A binder for this bacterial DNA-binding protein has to cover a surface of mixed chemistry. Aliphatic and aromatic side chains, which favor burial, lie beside charged and hydrogen-bonding groups, which are costly to bury without a partner. The problem is to match both with one small helical protein.

The target sequence is: MAGEVTDVEGMLKDSSFGVYIPQEIDVKAIRAKLGMTQPEFAGRFGFSVKTLRHWEQKQRVPEGPTRAYLLVIDRDPDAVQRALGSAA

The starting binder, 94 residues long, is: GKKLSSSELRKELELMALAIKAGKMLLKAVKKKDDDDDDDDDDEEEDLGQFINIVNIFFKVVYNAITSPRLKKVFEREFKEVKEEVKKALKKLQ

A model of the two together, with the target as the first chain:
């Protein structure tokens, strides 16, 4: 019932606005799509290799904000890499 | 303008919403640690420090992607609110 795009603050405060984060994220598929090894992916995106390995072996699932981050990596990896890689 | 480029606006809103949601997930993780503290850090170190770092990276990515000055201002304010809630919850753990 918000007026189209004029109530941006209300839209953002409603955490269900237009975005869905799957309960399962196929981390191995994301990494394979990018053609990276586990150490490369972990180093590039700020993960520990141990954690990444546990996710891919299904011994753990990504939790909290990490799931949302992985989703953005999957959808727009260039944007993420530019923000991180342009620190030089 | 109130009807500027709604598809582009939608894309930017979705990125902003994802970042805000990530911050709220961090808040939930902090509260879970307060409520159930036995098991969540012994063998896996996706700990609160790593979550905080990830959320800060996420903010930077989204902030740089937003082209609308109005949306940047809204995003900064909404994200700041989430950060203050996280900070408050972290102090409760101490």
């Amino acid at each position: 019932m918000a007026g189209e795009v004029t109530d941006v603050e209300g839209m953002l405060k409603d955490s269900s606005f237009g975005v869905y984060i799957p309960q399962e994220i196929d981390v191995k598929a994301i990494r394979a799509k990018l053609g990276m090894t586990q150490p490369e992916f972990a180093g590039r995106f700020g993960f520990s290799v141990k954690t990444l390995r546990h996710w891919e072996q299904k011994q753990r699932v990504p939790e909290g904000p990490t799931r949302a981050y992985l989703l953005v990596i999957d959808r727009d990896p260039d944007a993420v890499q530019r923000a991180l890689g342009s620190a030089a | 303008g109130k009807k500027l480029s709604s598809s582009e606006l939608r894309k930017e809103l979705e990125l902003m919403a994802l970042a805000i949601k990530a911050g709220k997930m961090l808040l939930k993780a902090v509260k879970k640690k307060d409520d159930d503290d036995d098991d969540d850090d012994d063998d896996e170190e996706e700990d609160l420090g790593q979550f905080i770092n990830i959320v800060n990276i996420f903010f930077k990515v989204v902030y740089n992607a937003i082209t609308s000055p109005r949306l940047k201002k809204v995003f900064e304010r909404e994200f700041k609110e989430v950060k203050e809630e996280v900070k408050k919850a972290l102090k409760k753990l101490q």

Structures and binding changes alike are computed, not measured, and reflect how a prediction model judges each variant's interface. Each mutant is made from, and compared with, the best design so far, called the reference. Mutations are always in the binder.

The first mutant combines Leu13→His, Ala22→Val and Met25→Arg, and predicted binding is much weaker. In the reference, Leu13 rests on target Val8 and Phe17, Ala22 on target Pro65, and Met25 on target Ile21, Gly64 and Pro65. The mutant has no reliable pose to inspect. Placing polar groups on these nonpolar patches may be costly, though the crowding of a valine could also contribute.

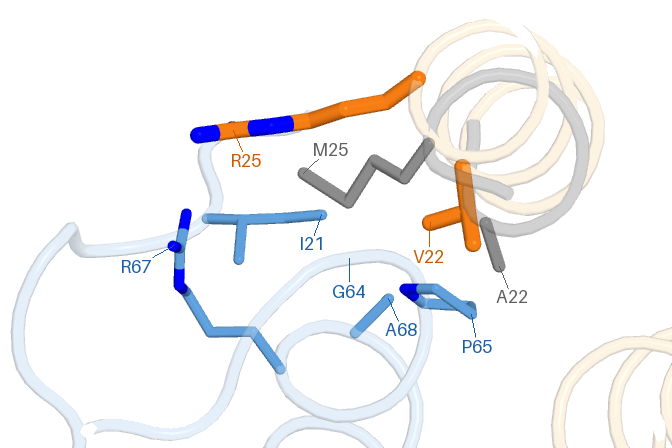
Met25→Arg and Ala22→Val laid onto the earlier pose near target Ile21, Gly64 and Pro65, with old side chains gray, new ones orange and target residues blue. Dashes in these pictures mark polar contacts in a single prediction; the discussion ignores those that don't recur across predictions.

With Ala29→Met, Asp47→Asn and Asn64→Asp, predicted binding is stronger. Ala29 had no steady partner, whereas the longer methionine reaches target Glu63 and Pro65. Position 47 stays clear of the target, and Asp64 only grazes target Ala83. The added packing is a plausible cause, although it is not tested alone. This mutant becomes the reference.

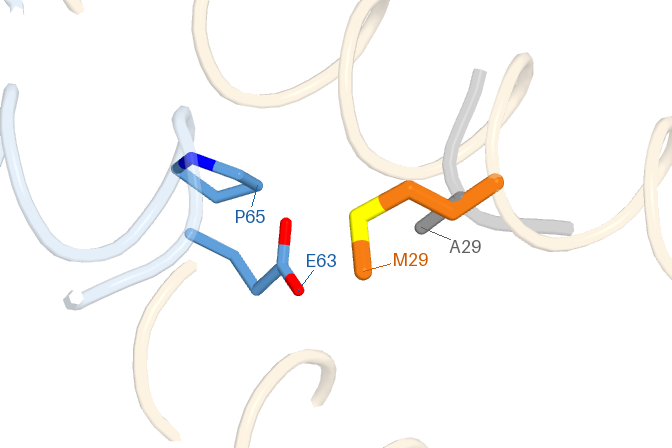
Ala29→Met beside target Glu63 and Pro65.

The calculation strongly disfavors Leu18→Phe with Asp64→Glu. Leu18 sits among target Val19, Ile21 and Leu71, while Asp64 lies at the margin. No trustworthy complex emerges, so we can only suspect that a rigid ring is too large for this aliphatic pocket.

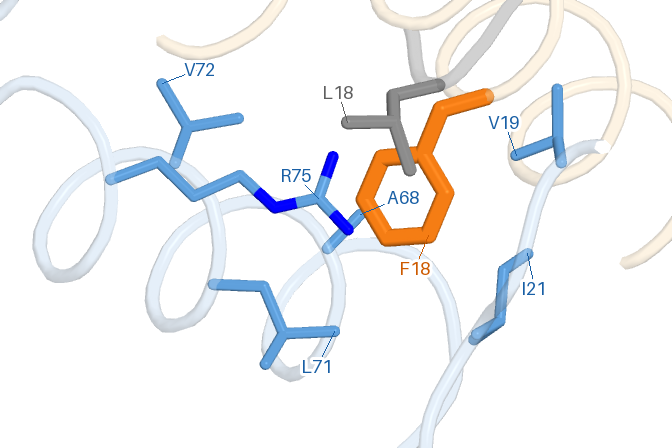
Leu18→Phe among target Val19, Ile21, Leu71 and Val72.

Ala17→Ser, Leu18→Ile and Lys21→Gln together leave predicted binding about the same. Serine has only a light hold on target Phe17 and Val19, where alanine packed. Ile18 trades target Ile21 for Ala68 and Val72, and Gln21 adds a hydrogen bond to the backbone of target Val19. Gains and losses may cancel, and the reference stands.

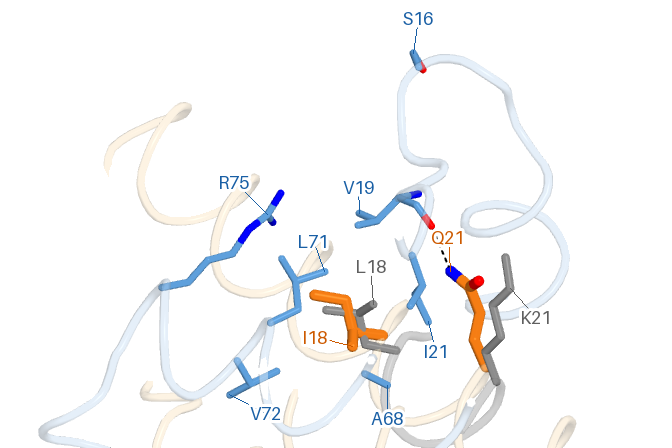
Leu18→Ile and Lys21→Gln near target Val19, Ile21, Ala68 and Val72.

The mutant carrying Ile57→Lys and Phe58→Thr, in helix 3, is expected to be a much stronger binder. Lysine keeps isoleucine's contacts with target Tyr69 and Leu84, as its long hydrocarbon stem allows. Phe58 lay against target Ala68, Tyr69 and Val72, but threonine merely brushes the last two. Meanwhile binder Leu18 gains target Arg75, binder Val62 gains target Val72, and binder Ala22 loosens from target Pro65. Removing the ring may let the helices seat better, but the two mutations cannot be separated. Both are carried forward.

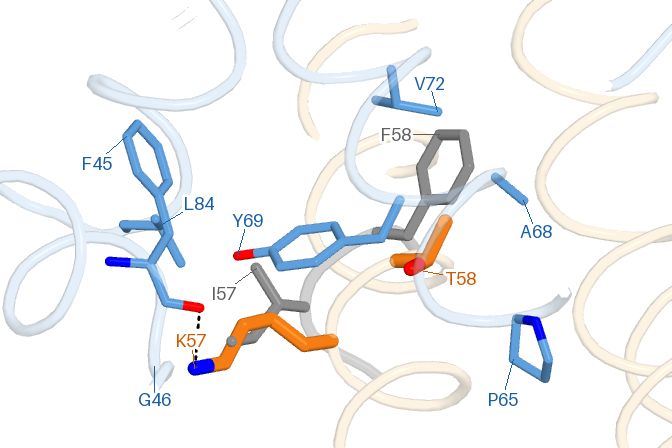
Ile57→Lys and Phe58→Thr facing target Tyr69, Val72 and Leu84.

Predicted binding becomes much weaker with Leu13→Ile, Ala22→Val and Leu71→Lys, and the pose is uncertain. Leu13 had covered target Val8, Met11 and Phe17, Ala22 had lain just within reach of target Pro65 and Ala68, and binder Leu71 had also covered target Val8. Altered branching in helix 1, or a charge beside that valine, could spoil the fit.

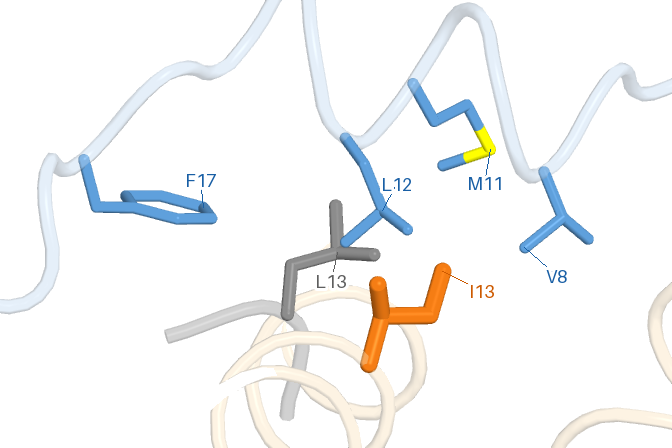
Leu13→Ile near target Val8, Met11, Leu12 and Phe17.

Met25→Phe, Ile54→Leu and Ala65→Phe are strongly disfavored as a set. The reference lays Met25 over target Ile21, Gly64 and Pro65 and Ile54 against target Thr66 and Tyr69, with Ala65 skimming target Ala79. The mutant cannot be placed with confidence. All the new residues are hydrophobic, so shape is the likelier problem: the rings may not fit where a flexible chain and a methyl group did.

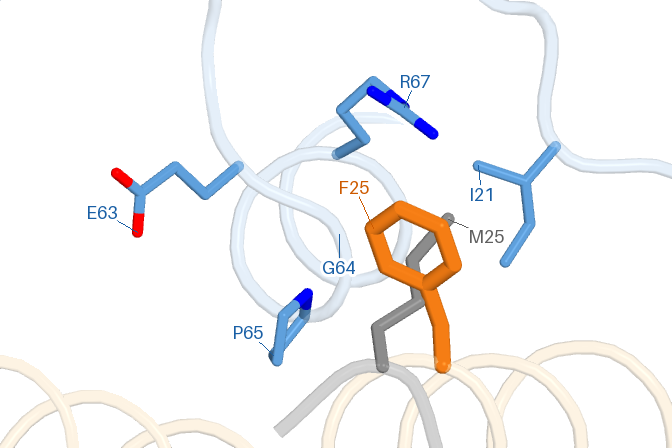
Met25→Phe near target Ile21, Gly64 and Pro65.

Pairing Ala22→Val with Arg77→Lys gives weaker predicted binding. Lys77 preserves the salt bridge to target Glu9. Valine presses on target Pro65, Ala68 and Tyr69, more contact than alanine made, but binder Leu18 loses target Ile21 and binder Lys57 shifts from target Leu84 to Phe45. Every mutant containing Val22 so far has been disfavored, which suggests that it acts as a wedge, though it never appears alone.

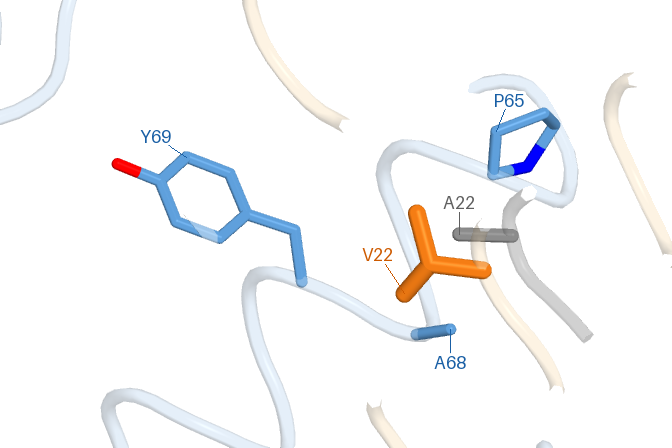
Ala22→Val against target Pro65, Ala68 and Tyr69.

A much weaker binder is expected from Glu45→Ile, Thr58→Ser and Leu71→Met. In the reference, the loop residue Glu45 lies along target Lys50, Thr51 and His54 and hydrogen-bonds to the histidine, which an isoleucine side chain cannot do. The other mutations alter the light touch of Thr58 on target Tyr69 and Val72 and the packing of binder Leu71 on target Val8. Without a dependable pose, the cause remains open.

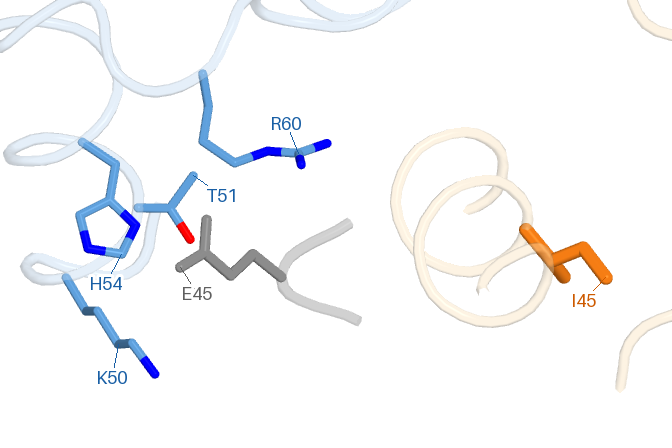
Glu45→Ile laid onto the earlier pose near target Lys50, Thr51, His54 and Arg60.

The calculation favors Leu18→Ile, Phe51→Gln and Lys73→Arg. Ile18 keeps target Val19, Ile21, Leu71 and Val72, exchanging Arg75 for Ala68. Gln51 retains the ring's contacts with target Glu63 and Pro65 and adds a hydrogen bond to target Thr66. Nearby, binder Glu46 gains target Pro62 and binder Ile54 moves from target Thr66 to Pro65, while position 73 makes no lasting contact. Since Ile18 earlier belonged to a neutral mutant, the glutamine's polar bond is an attractive but unproven explanation. This mutant is the new reference.

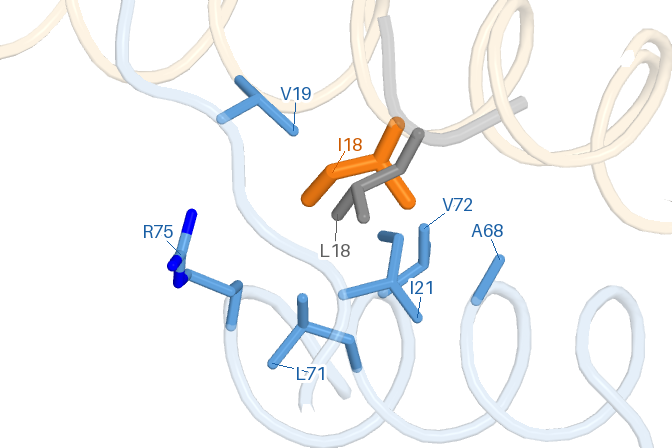
Leu18→Ile among target Val19, Ile21, Ala68, Leu71 and Val72.

Glu14→Gly, Lys21→Gln and Val61→Ala make little difference to predicted binding. Glycine gives up a salt bridge to target Arg75, and position 21 loses the backbone hydrogen bond to target Val19 that lysine makes in this reference. Ala61 keeps target Val80 but no longer reaches Ala83 or Leu84. Binder Leu15 and Ile18 now meet target Arg75, perhaps compensating. The reference is retained.

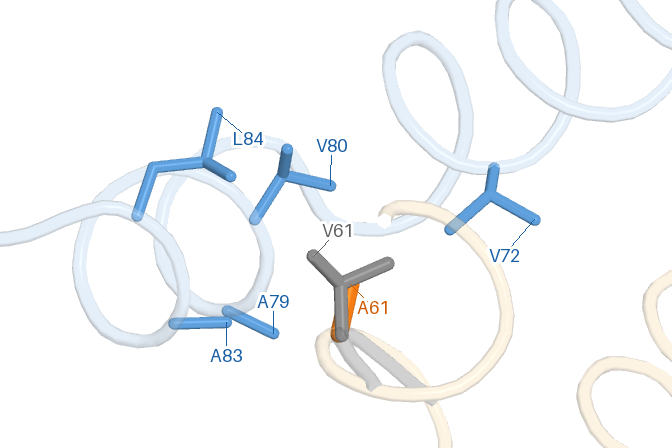
Val61→Ala near target Val80, Ala83 and Leu84.

Predicted binding is essentially unchanged by Lys2→Asp, Lys3→Asn and Asp40→Asn. None of these positions engages the target steadily before or after, so their charges appear to matter little, and the mutations are not kept.

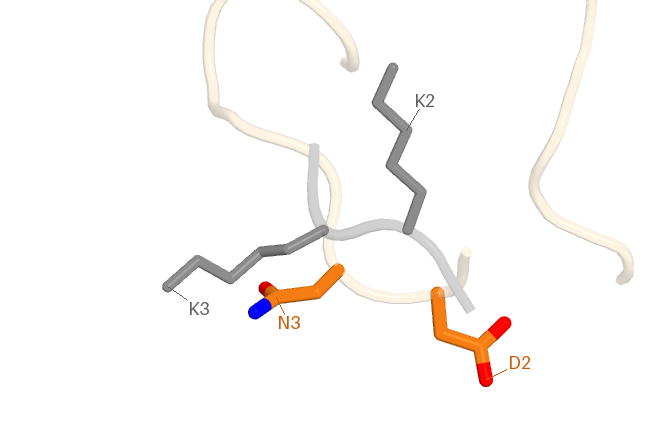
Lys3→Asn and Lys2→Asp, with no target residue close enough to draw.

The combination of Glu46→Gln, Val55→Gly and Arg70→Leu is disfavored. Glu46 had hydrogen-bonded to target Trp55, Thr66 and the backbone of Glu63, but glutamine leaves this site. A carboxylate accepts hydrogen bonds at both oxygens, and an amide may be a poor substitute here. The neighboring Glu45 also loses its bond to target His54. Glycine, however, both removes packing on target Pro65 and tends to destabilize helices, so it may share responsibility. Leu70 gains firmer contact with target Val5, without making up the loss.

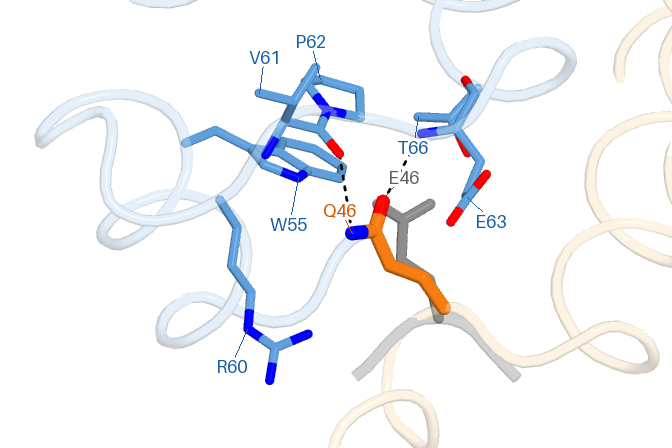
Glu46→Gln near target Trp55, Pro62, Glu63 and Thr66.

Lys3→Asn with Glu14→Gly is neither favored nor disfavored. Asn3 just reaches target Glu4. Position 14 again loses its salt bridge to target Arg75 and most of its contact with Val19, while binder Ile18 picks up the arginine. This ion pair seems dispensable, perhaps because water competes for both charges.

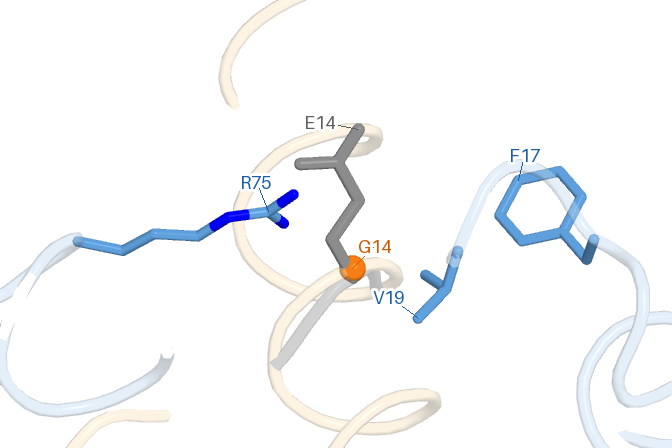
Glu14→Gly near target Phe17, Val19 and Arg75.

For Lys21→Gln with Arg70→Thr, predicted binding holds level. Gln21 still rests on target Ile21, without the backbone bond to Val19. Threonine drops the faint contacts of Arg70 with target Val5 and Thr6, and binder Leu9 also leaves Val5. Packing, which lysine and glutamine both supply, may be enough at position 21.

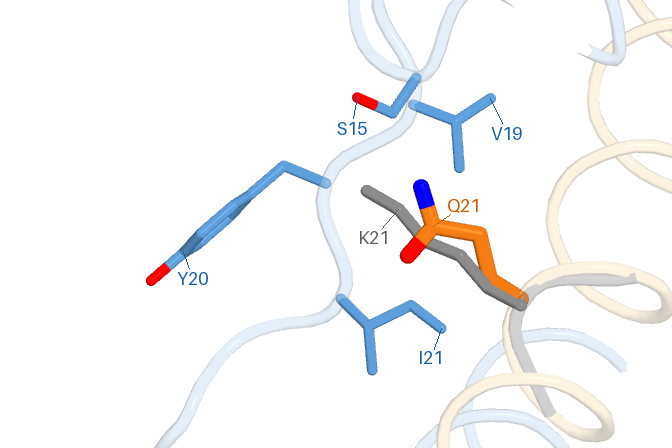
Lys21→Gln near target Val19, Tyr20 and Ile21.

Combining Lys3→Asn with Arg70→Thr likewise has no clear effect on predicted binding. Position 3 remains free, Thr70 grazes target Val5, and binder Leu9 again loses that valine. This edge of the site seems to contribute little.

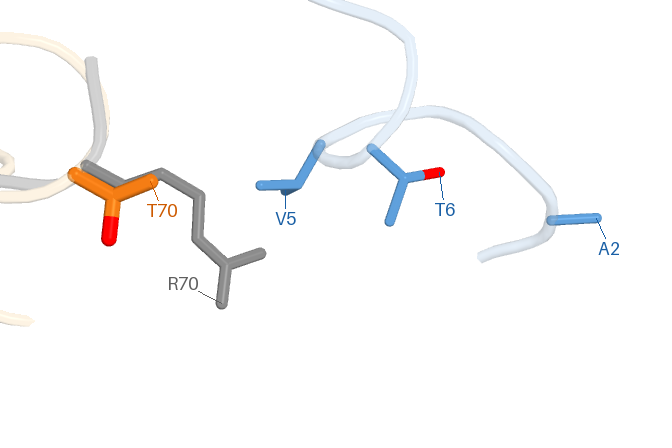
Arg70→Thr near target Val5 and Thr6.

Leu15→Tyr and Asp43→Tyr yield a binder of similar expected strength. Position 15 moves from target Val72 to Arg75, and Tyr43 packs against target Arg60 in place of a salt bridge, also removing a negative charge near target Glu63. Binder Ile54 gains target Phe47, but binder Lys11, Val61 and Val62 lose target Asp76, Leu84 and Val72, respectively. Aromatic rings can pair well with arginine, which may offset the losses. The reference stays.

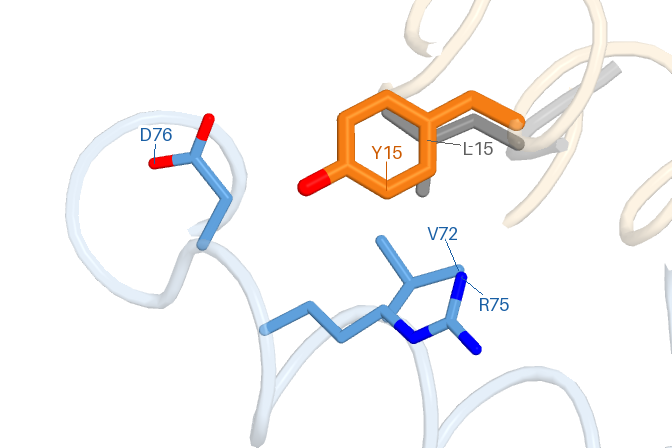
Leu15→Tyr near target Val72, Arg75 and Asp76.

Predicted binding is weaker with Ile54→Trp, Lys60→Met and Arg70→Tyr. Ile54 rested on target Pro65 and Tyr69. Tryptophan leaves the proline, spreads over target Gly46, Phe47, Thr66 and Tyr69, and hydrogen-bonds to the threonine. Positions 60 and 70 remain marginal, now near target Leu84 and Val8. The richer contacts do not explain the result, although binder Ile18 loses target Ile21, so the large ring may shift the whole binder.

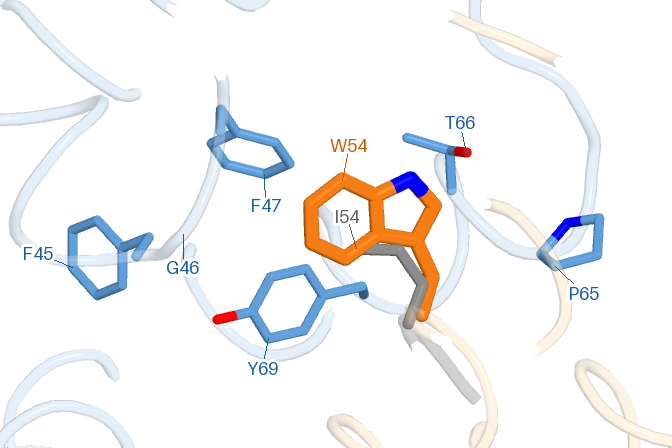
Ile54→Trp near target Gly46, Phe47, Thr66 and Tyr69.

The calculation rates Glu14→Arg with Leu15→Tyr about equal to the reference. Arg14 loses the salt bridge and only skirts target Phe17, Val19 and Arg75, while Tyr15 again trades target Val72 for Arg75. Binder Ile18 and Val62 lose target Val72, and the bridge from binder Lys11 to target Asp76 disappears. Even charge reversal is tolerated at position 14, so this rim appears adaptable. Neither mutation is kept.

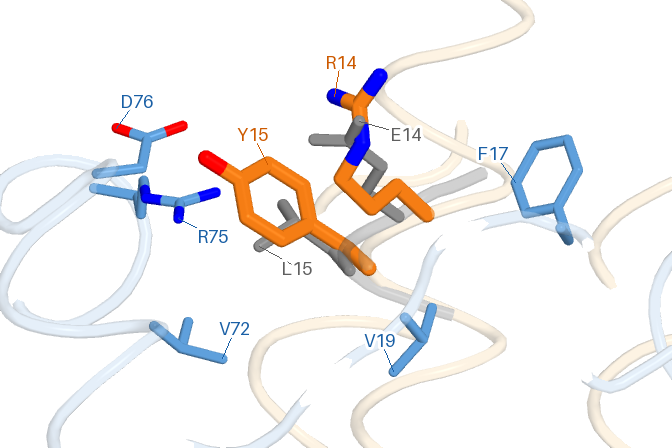
Glu14→Arg and Leu15→Tyr near target Val19, Val72, Arg75 and Asp76.

The best design overall is therefore the mutant that introduced Gln51. It carries Leu18→Ile, Ala29→Met, Asp47→Asn, Phe51→Gln, Ile57→Lys, Phe58→Thr, Asn64→Asp and Lys73→Arg. Its interface is modelled with confidence, and its predicted binding is much stronger than that of the starting design.

Its sequence is: GKKLSSSELRKELELMAIAIKAGKMLLKMVKKKDDDDDDDDDDEEENLGQQINIVNKTFKVVYDAITSPRLKRVFEREFKEVKEEVKKALKKLQ

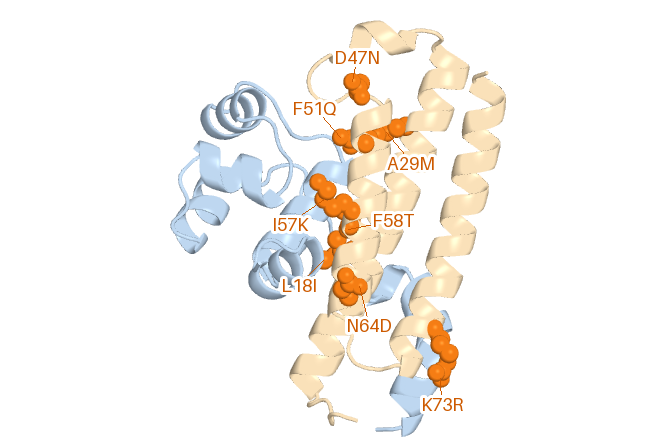
The final complex, with the target pale blue, the binder pale orange and the side chains that differ from the start as orange spheres.

What the predictions favor, judging from mutations made in groups, is closely fitted aliphatic packing with a few well-placed polar bonds. On the binder, Leu13 and Leu71 cover target Val8, isoleucine or leucine at 18 fills the pocket around target Val19, and methionines at 25 and 29 flank target Pro65. Helix 3 meets target Tyr69 with Ile54, the stem of Lys57 and a small threonine at 58. The polar region is best served by binder Glu45 at target His54 and Arg60, binder Glu46 at target Trp55 and Thr66, and binder Gln51 at that same threonine. Binder positions 14, 15, 21 and 43 accept some variation, as do the peripheral 2, 3 and 70.

The changes to avoid are those found in disfavored mutants: rings at binder positions 18, 25, 54 or 65, valine in place of Ala22, polar or charged groups at 13, 25 or 71, and loss of the loop carboxylates at 45 and 46. Added contact helps in these predictions only when it fits the rest of the interface.